# Design review: a minibinder for a transposase IS4-like domain

The target is a transposase IS4-like domain-containing protein from Cyanophyceae.

Target sequence: MLRDWRDTSLYLSLDTSGLWDLYCIIRVSVVYRGRAVPVGWRVIRHNSYSVKLGVYRDLLKRVAGLLPSGVKVVLLADRGFLDVDLMRYVRAELPWQYRIRVKGNFWFWQPEYGWRQIKQCHLGAGEALLLHQVRLNKTQSLDKVHLWFL

Starting binder sequence: DRRLDIIFELEAFRDDIIELAERIERRIKDRADRKKHQRLVRKVRKSFDRFIRAIRAADDDGDDDYRRLKALAEKLAEDLNEFDDYMTRILRKL

In silico complex, binder last:
């Protein structure tokens, strides 16, 4: 059982990049031996409005259809993808683990402590923090959030 | 310098997409599906190459360069999305 978990985990990254000032490329890649090999993408117009959750859900659902059944998936996303509805979709419907890559200056909120930065948690590089009843922005709350310190 | 970084990223992305497309093509059994796959990959490759070439060739302060780059970026975006939509359909058959 322990060997199966280690051997079957697949790491995906969710990233964006600019396509000149007018478009944004949303990419999902397989992370393997320090490389990110794209397996799904969507190009959208870059505007002052936020990208709708449906765009991310459609893309992730497409990528999920490419994967063997039974594989454990960890989706790695930067703080720019802090969206509770996206996290809930990923964890409940795919289902995949969802981890947010953070730096020491990242703020989060807990009922017992209020707002804190990751550096106050004394994590080393590559360590992860599992948070309960956490707020990652001023309008949304989430339980069981995994933060991965880089 | 910033232009060269953009070109490098675009070339890497193009090459990765083409490698993925070649792997998928080997798995397509239906002849009509394979021909469509090949057409879409050629469109994506051409759109990448034209855009990259235009970025390399763009000089100084030409308004014509700006309009051309904008049009080529739009074409690349359309072709990338068309190919991704197609991949969703074909991968359900494999």
């Amino acid at each position: 059982m322990l060997r199966d978990w280690r051997d079957t985990s697949l790491y995906l990254s969710l990233d964006t990049s600019g396509l000149w000032d007018l478009y944004c490329i949303i990419r999902v890649s397989v992370v393997y031996r320090g490389r990110a090999v794209p397996v799904g993408w969507r190009v959208i117009r870059h505007n002052s409005y936020s990208v709708k959750l449906g765009v991310y859900r459609d893309l992730l659902k497409r990528v999920a259809g490419l994967l063997p059944s039974g594989v454990k998936v960890v989706l790695l996303a930067d703080r720019g993808f802090l969206d509770v509805d996206l996290m809930r979709y990923v964890r409940a419907e795919l289902p995949w683990q969802y981890r947010i890559r953070v730096k020491g200056n990242f703020w989060f909120w807990q009922p017992e402590y209020g707002w804190r930065q990751i550096k106050q948690c004394h994590l080393g590089a590559g360590e992860a923090l599992l948070l309960h009843q956490v707020r990652l922005n001023k309008t949304q709350s989430l339980d069981k959030v995994h933060l991965w310190f880089l | 310098d910033r232009r060269l970084d953009i070109i490098f990223e675009l070339e890497a992305f193009r090459d990765d997409i083409i490698e993925l497309a070649e792997r998928i093509e080997r798995r397509i059994k239906d002849r009509a599906d394979r021909k469509k796959h090949q057409r879409l990959v050629r469109k994506v490759r051409k759109s990448f190459d034209r855009f990259i070439r235009a970025i390399r060739a763009a000089d100084d302060d030409g308004d014509d360069d700006y309009r051309r780059l904008k049009a080529l970026a739009e074409k690349l975006a359309e072709d990338l999305n068309e190919f991704d939509d197609y991949m969703t359909r074909i991968l359900r058959k494999l």

All structures and outcomes described here are model predictions, not experimental measurements.

Trial 1. If L is changed to M at position 91, binding is predicted to be comparable. On the binder's third helix, either side chain rests against the target's L66. The two are similar in size and both hydrophobic, which probably makes them interchangeable here. The starting design remains the parent, the design on which the next mutation is made.

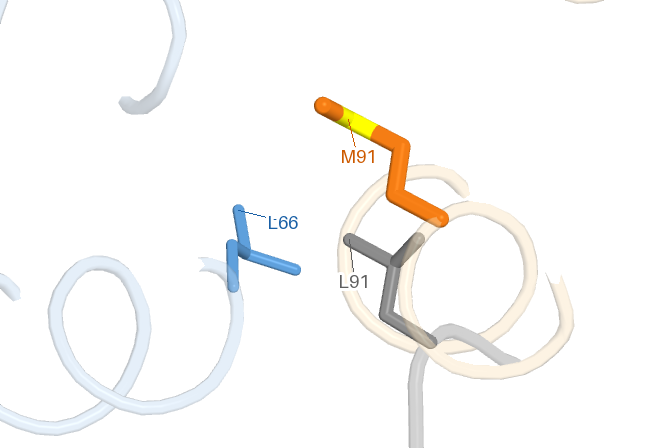
L to M at position 91 beside the target's L66, with the old side chain in gray, the new one in orange and the target in blue. Here and below, any dashes link polar atoms that lie close in one sampled model; the text counts only contacts that most of the models share.

Trial 2. Consider D to S at position 84, in the third helix. Relative to the parent, predicted affinity is raised. The aspartate forms salt bridges with the target's R42 and R62, lies against its W41 and hydrogen bonds to that residue's backbone. Serine keeps the W41 interactions and hydrogen bonds to R62, while the binder's D85, already paired with R42, now reaches R62 too. A small neutral side chain may be easier to bury beside tryptophan when a neighbor can satisfy the arginines. This design becomes the parent.

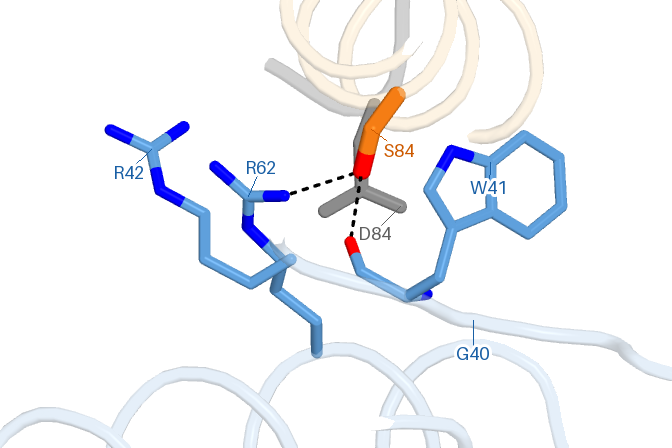
D to S at position 84, with the target's G40, W41, R42 and R62.

Trial 3. Given A to V at position 77, modelled binding stays level. Valine touches the target's Y23 and V43 just as alanine does, and the binder's E74 loses contact with Y23. The extra bulk seems to fit without reaching anything new. The mutation is not kept.

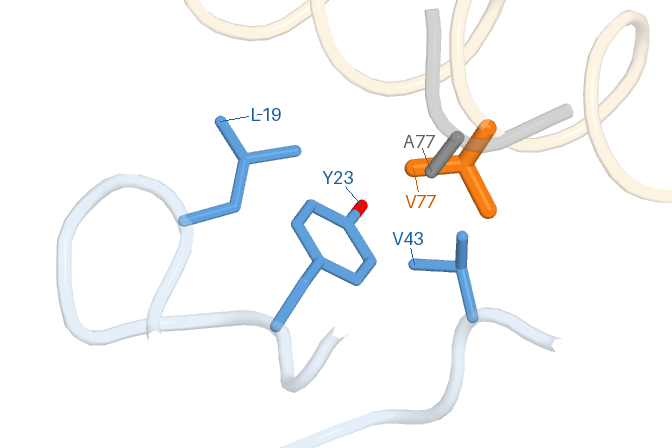
A to V at position 77, with the target's L19, Y23 and V43.

Trial 4. With L to W at position 80, binding is expected to be poorer. This third-helix leucine sits against the target's W41 and V43, with a backbone hydrogen bond to W41. Tryptophan reaches the target's I25 as well, but the hydrogen bond disappears, and F13 on the binder's first helix loses the target's R27, P38 and W41. The large ring probably crowds F13, a cost that new contacts elsewhere with the target's L19 and W20 do not repay. The parent is unchanged.

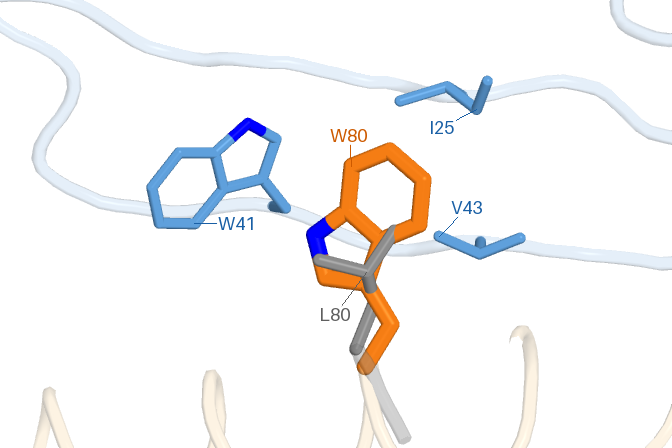
L to W at position 80, with the target's I25, W41 and V43.

Trial 5. Consider K to T at position 70, in the third helix. Computed affinity rises above the parent's. Lysine lies against the target's L22, whereas threonine hydrogen bonds to W20 in the same loop. The binder's Y66 gains contact with the target's D21 and its A73 with W20, although its T88 loses a hydrogen bond to R62. A short polar side chain appears to let the helix settle against this loop. The mutation is carried forward.

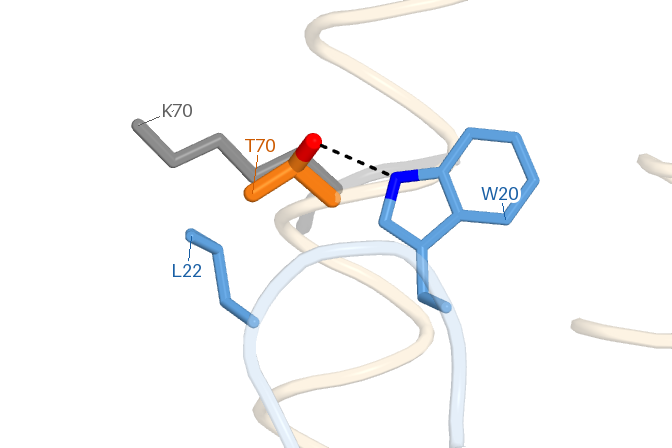
K to T at position 70, with the target's W20 and L22.

Trial 6. Predicted binding, given I to V at position 17, holds steady. Both first-helix side chains touch the target's W41, and with valine the binder's L20 touches it too, perhaps making up for the lost methyl group. The parent stays as it is.

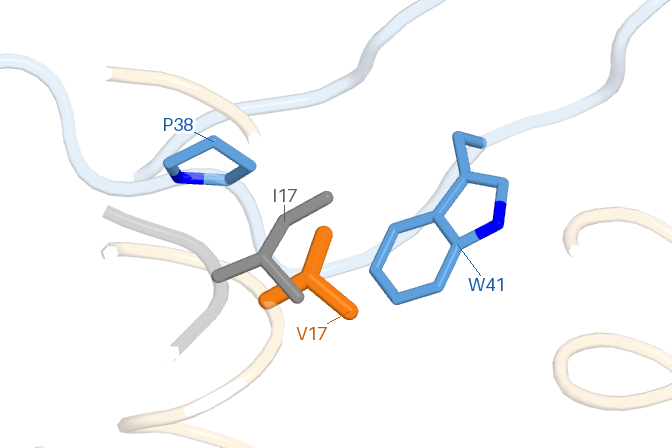
I to V at position 17, with the target's P38 and W41.

Trial 7. If T is changed to F at position 70, binding is predicted to be far poorer. Phenylalanine cannot make threonine's hydrogen bond to the target's W20 and leans on L22 instead. The binder's Y66 also loses its hold on the target's W20 and D21. Lysine lacks that hydrogen bond too, so the rigid ring may do further harm by holding the loop away. The mutation is dropped.

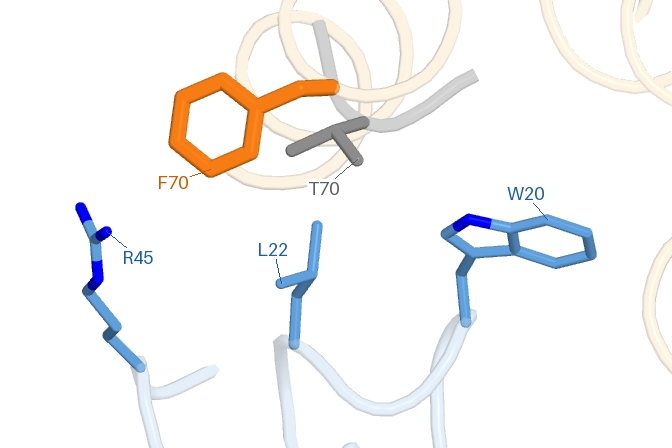
T to F at position 70, with the target's W20, L22 and R45.

Trial 8. Consider F to K at position 51 together with Y to F at position 86. Modelled affinity is lowered. On the second helix, F51 covers the target's L19 and W20, while lysine reaches only W20. The binder's Y66 loses contact with W20, and its T70 loses the hydrogen bond there. Position 86 has no lasting target contact with either side chain, so a charge beside hydrophobic residues is the likelier cause, though the mutations are not tested separately. Neither is kept.

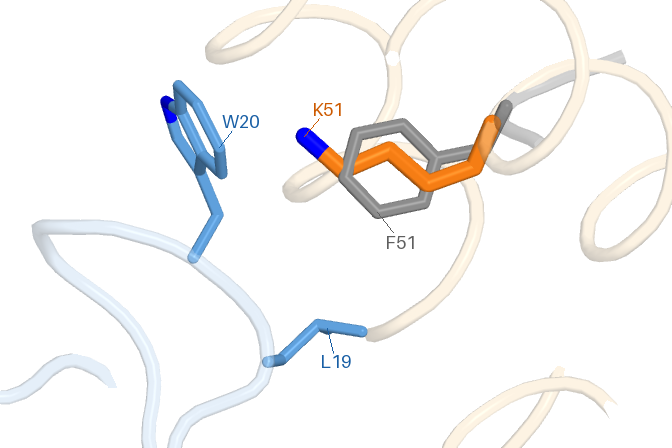
F to K at position 51, with the target's L19 and W20.

Trial 9. Given A to R at position 77, computed binding stays level. Arginine keeps the target's Y23 and V43 and extends to I44, and the binder's E74 gains a hydrogen bond to Y23. These additions bring no clear benefit. Together with the valine result, this suggests a position with room to spare. The parent retains alanine.

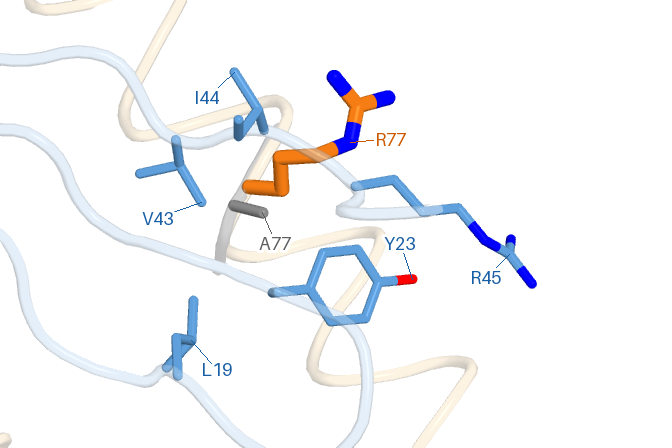
A to R at position 77, with the target's L19, Y23, V43, I44 and R45.

Trial 10. With T to S at position 70 and L to W at position 80, binding is expected to be poorer. Serine touches the target's W20 without the hydrogen bond. Tryptophan again gains the target's I25, loses the backbone bond to W41 and separates the binder's F13 from R27, P38 and W41. New contacts, including a salt bridge from the binder's R2 to the target's D21, do not compensate. Trial 4 suggests that tryptophan could explain the decline, leaving serine's effect unknown. Both are discarded.

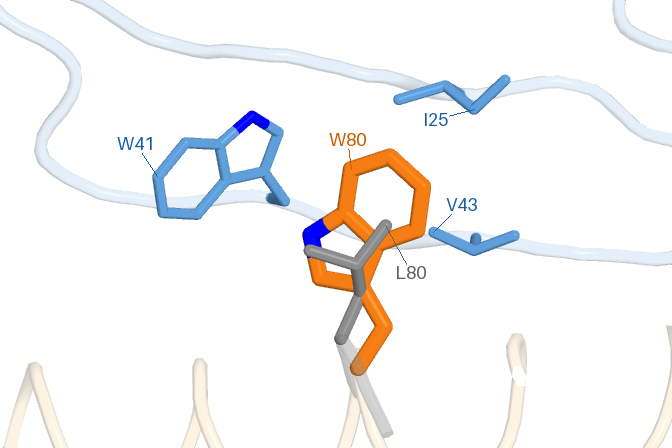
L to W at position 80, with the target's I25, W41 and V43.

Trial 11. Consider L to M at position 94, the binder's last residue. Predicted affinity is neither raised nor lowered. Neither side chain makes sustained contact with the target, so little change is unsurprising. The parent stands.

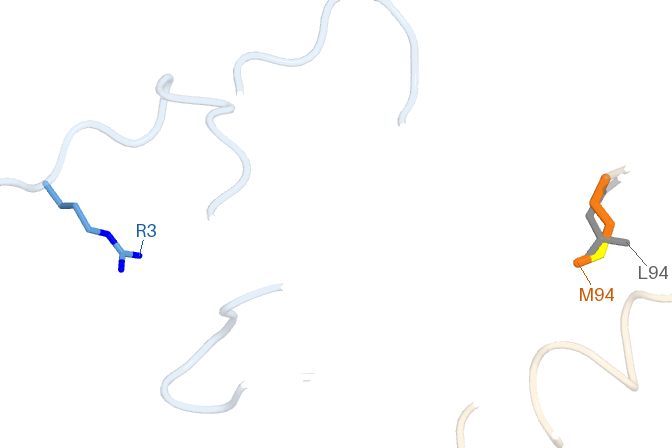
L to M at position 94, with the target's R3.

Trial 12. Modelled binding, given E to D at position 78, is about the same. The mutation shortens a third-helix side chain and preserves its charge, and neither version engages the target consistently. It is not carried forward.

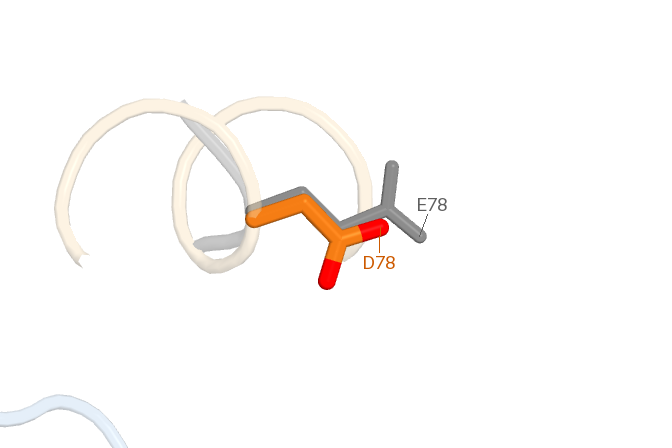
E to D at position 78, with no target residue near enough to be drawn.

Trial 13. If F to I at position 51 is combined with F to D at position 83, binding is predicted to be comparable. Isoleucine keeps the target's W20 but loses L19, and aspartate only grazes the W41 that F83 rests on. The binder's Y66 leaves the target's W20 and D21, while its I55 gains W20 and its T70 gains L22. The contacts do not explain why so much loss is tolerated. They do suggest that losing L19 is not the whole reason for the decline in trial 8. The parent is unchanged.

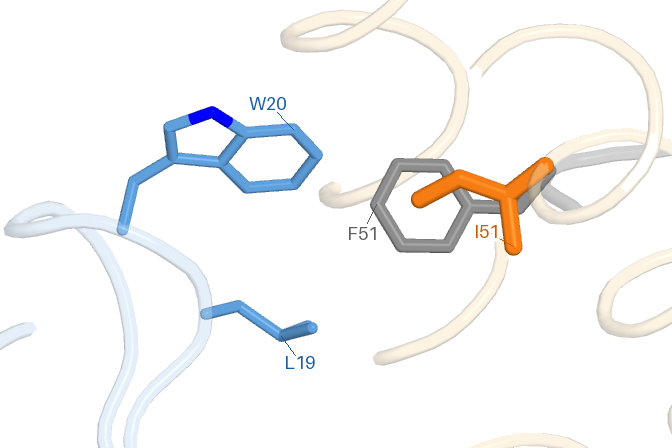
F to I at position 51, with the target's L19 and W20.

Trial 14. Consider L to I at position 69 with L to M at position 91. Relative to the parent, computed affinity is raised. These third-helix positions keep their target partners, W20 and L66 respectively. Elsewhere, the binder's L10, I17 and I55 gain the target's L19, P38 and W20 in that order, while its Y66 loses contact with D21. The helices may be seating more closely. Methionine alone makes little difference in trial 1, which hints at a role for isoleucine, but that is on another parent and isoleucine is never tested alone. The pair is carried forward.

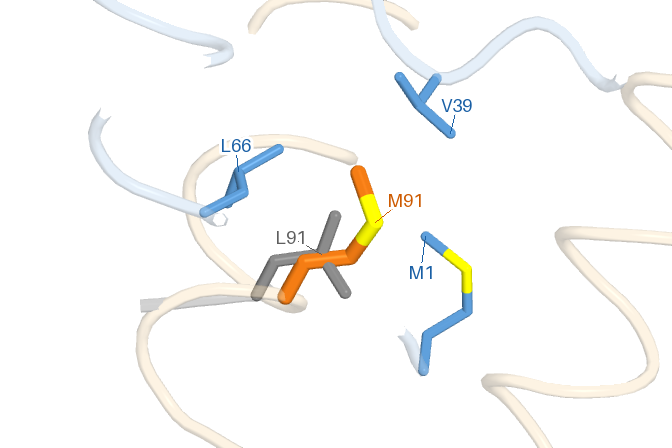
L to M at position 91, with the target's M1, V39 and L66.

Trial 15. Given I to R at position 55 and I to V at position 69, predicted binding stays level. Both positions still touch the target's W20, arginine presumably through its long carbon chain. The binder's A73 loses the target's Y23 and its L76 loses L19, at no evident cost. Neither mutation is kept.

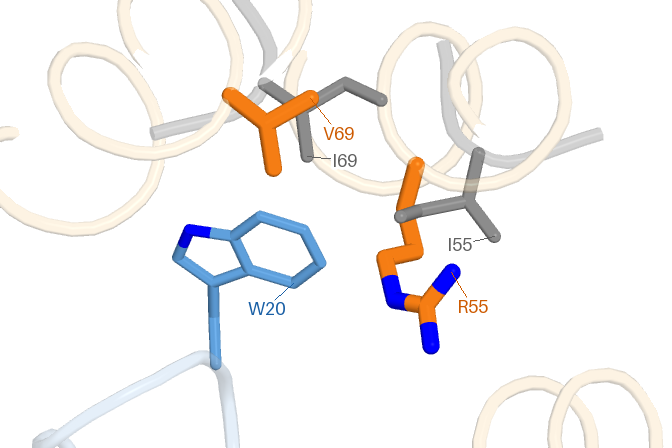
I to R at position 55 and I to V at position 69, with the target's W20.

The best design is that of trial 14, carrying I69, T70, S84 and M91. It is predicted to bind far better than the starting design, with a confidently modelled interface.

Final binder sequence: DRRLDIIFELEAFRDDIIELAERIERRIKDRADRKKHQRLVRKVRKSFDRFIRAIRAADDDGDDDYRRITALAEKLAEDLNEFSDYMTRIMRKL

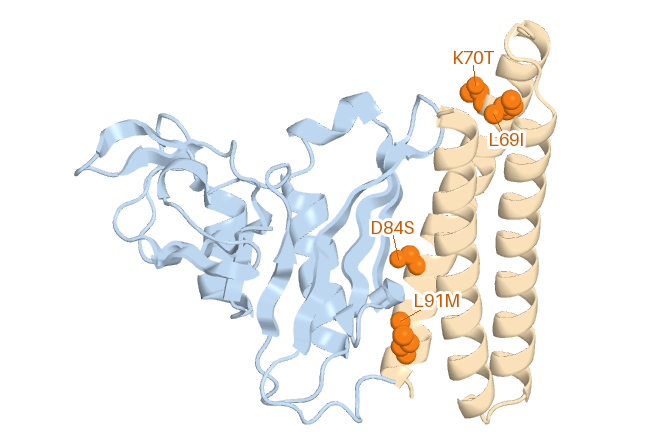
The whole final complex, with the target in pale blue, the binder in pale orange and the side chains that differ from the start as orange spheres.

The predictions favor a binder that covers two hydrophobic patches on this target. Around the target's W41 and V43, they favor leucine at binder position 80, leaving room for F13 to span the target's I25, R27, P38 and W41, with the binder's I17, F83 and M87 alongside. Serine is preferred to aspartate at position 84, with D85 meeting the target's R42 and R62. The binder's N81 hydrogen bonds to the backbone of the target's V43, though it is never varied.

Around the target's L19 and W20, the predictions favor hydrophobic side chains such as the binder's F51, Y66 and I69, with threonine at position 70 supplying a hydrogen bond. Positions 17, 77, 78, 91 and 94 tolerate the substitutions tried. They disfavor tryptophan at position 80, phenylalanine at position 70 most sharply, and probably lysine at position 51.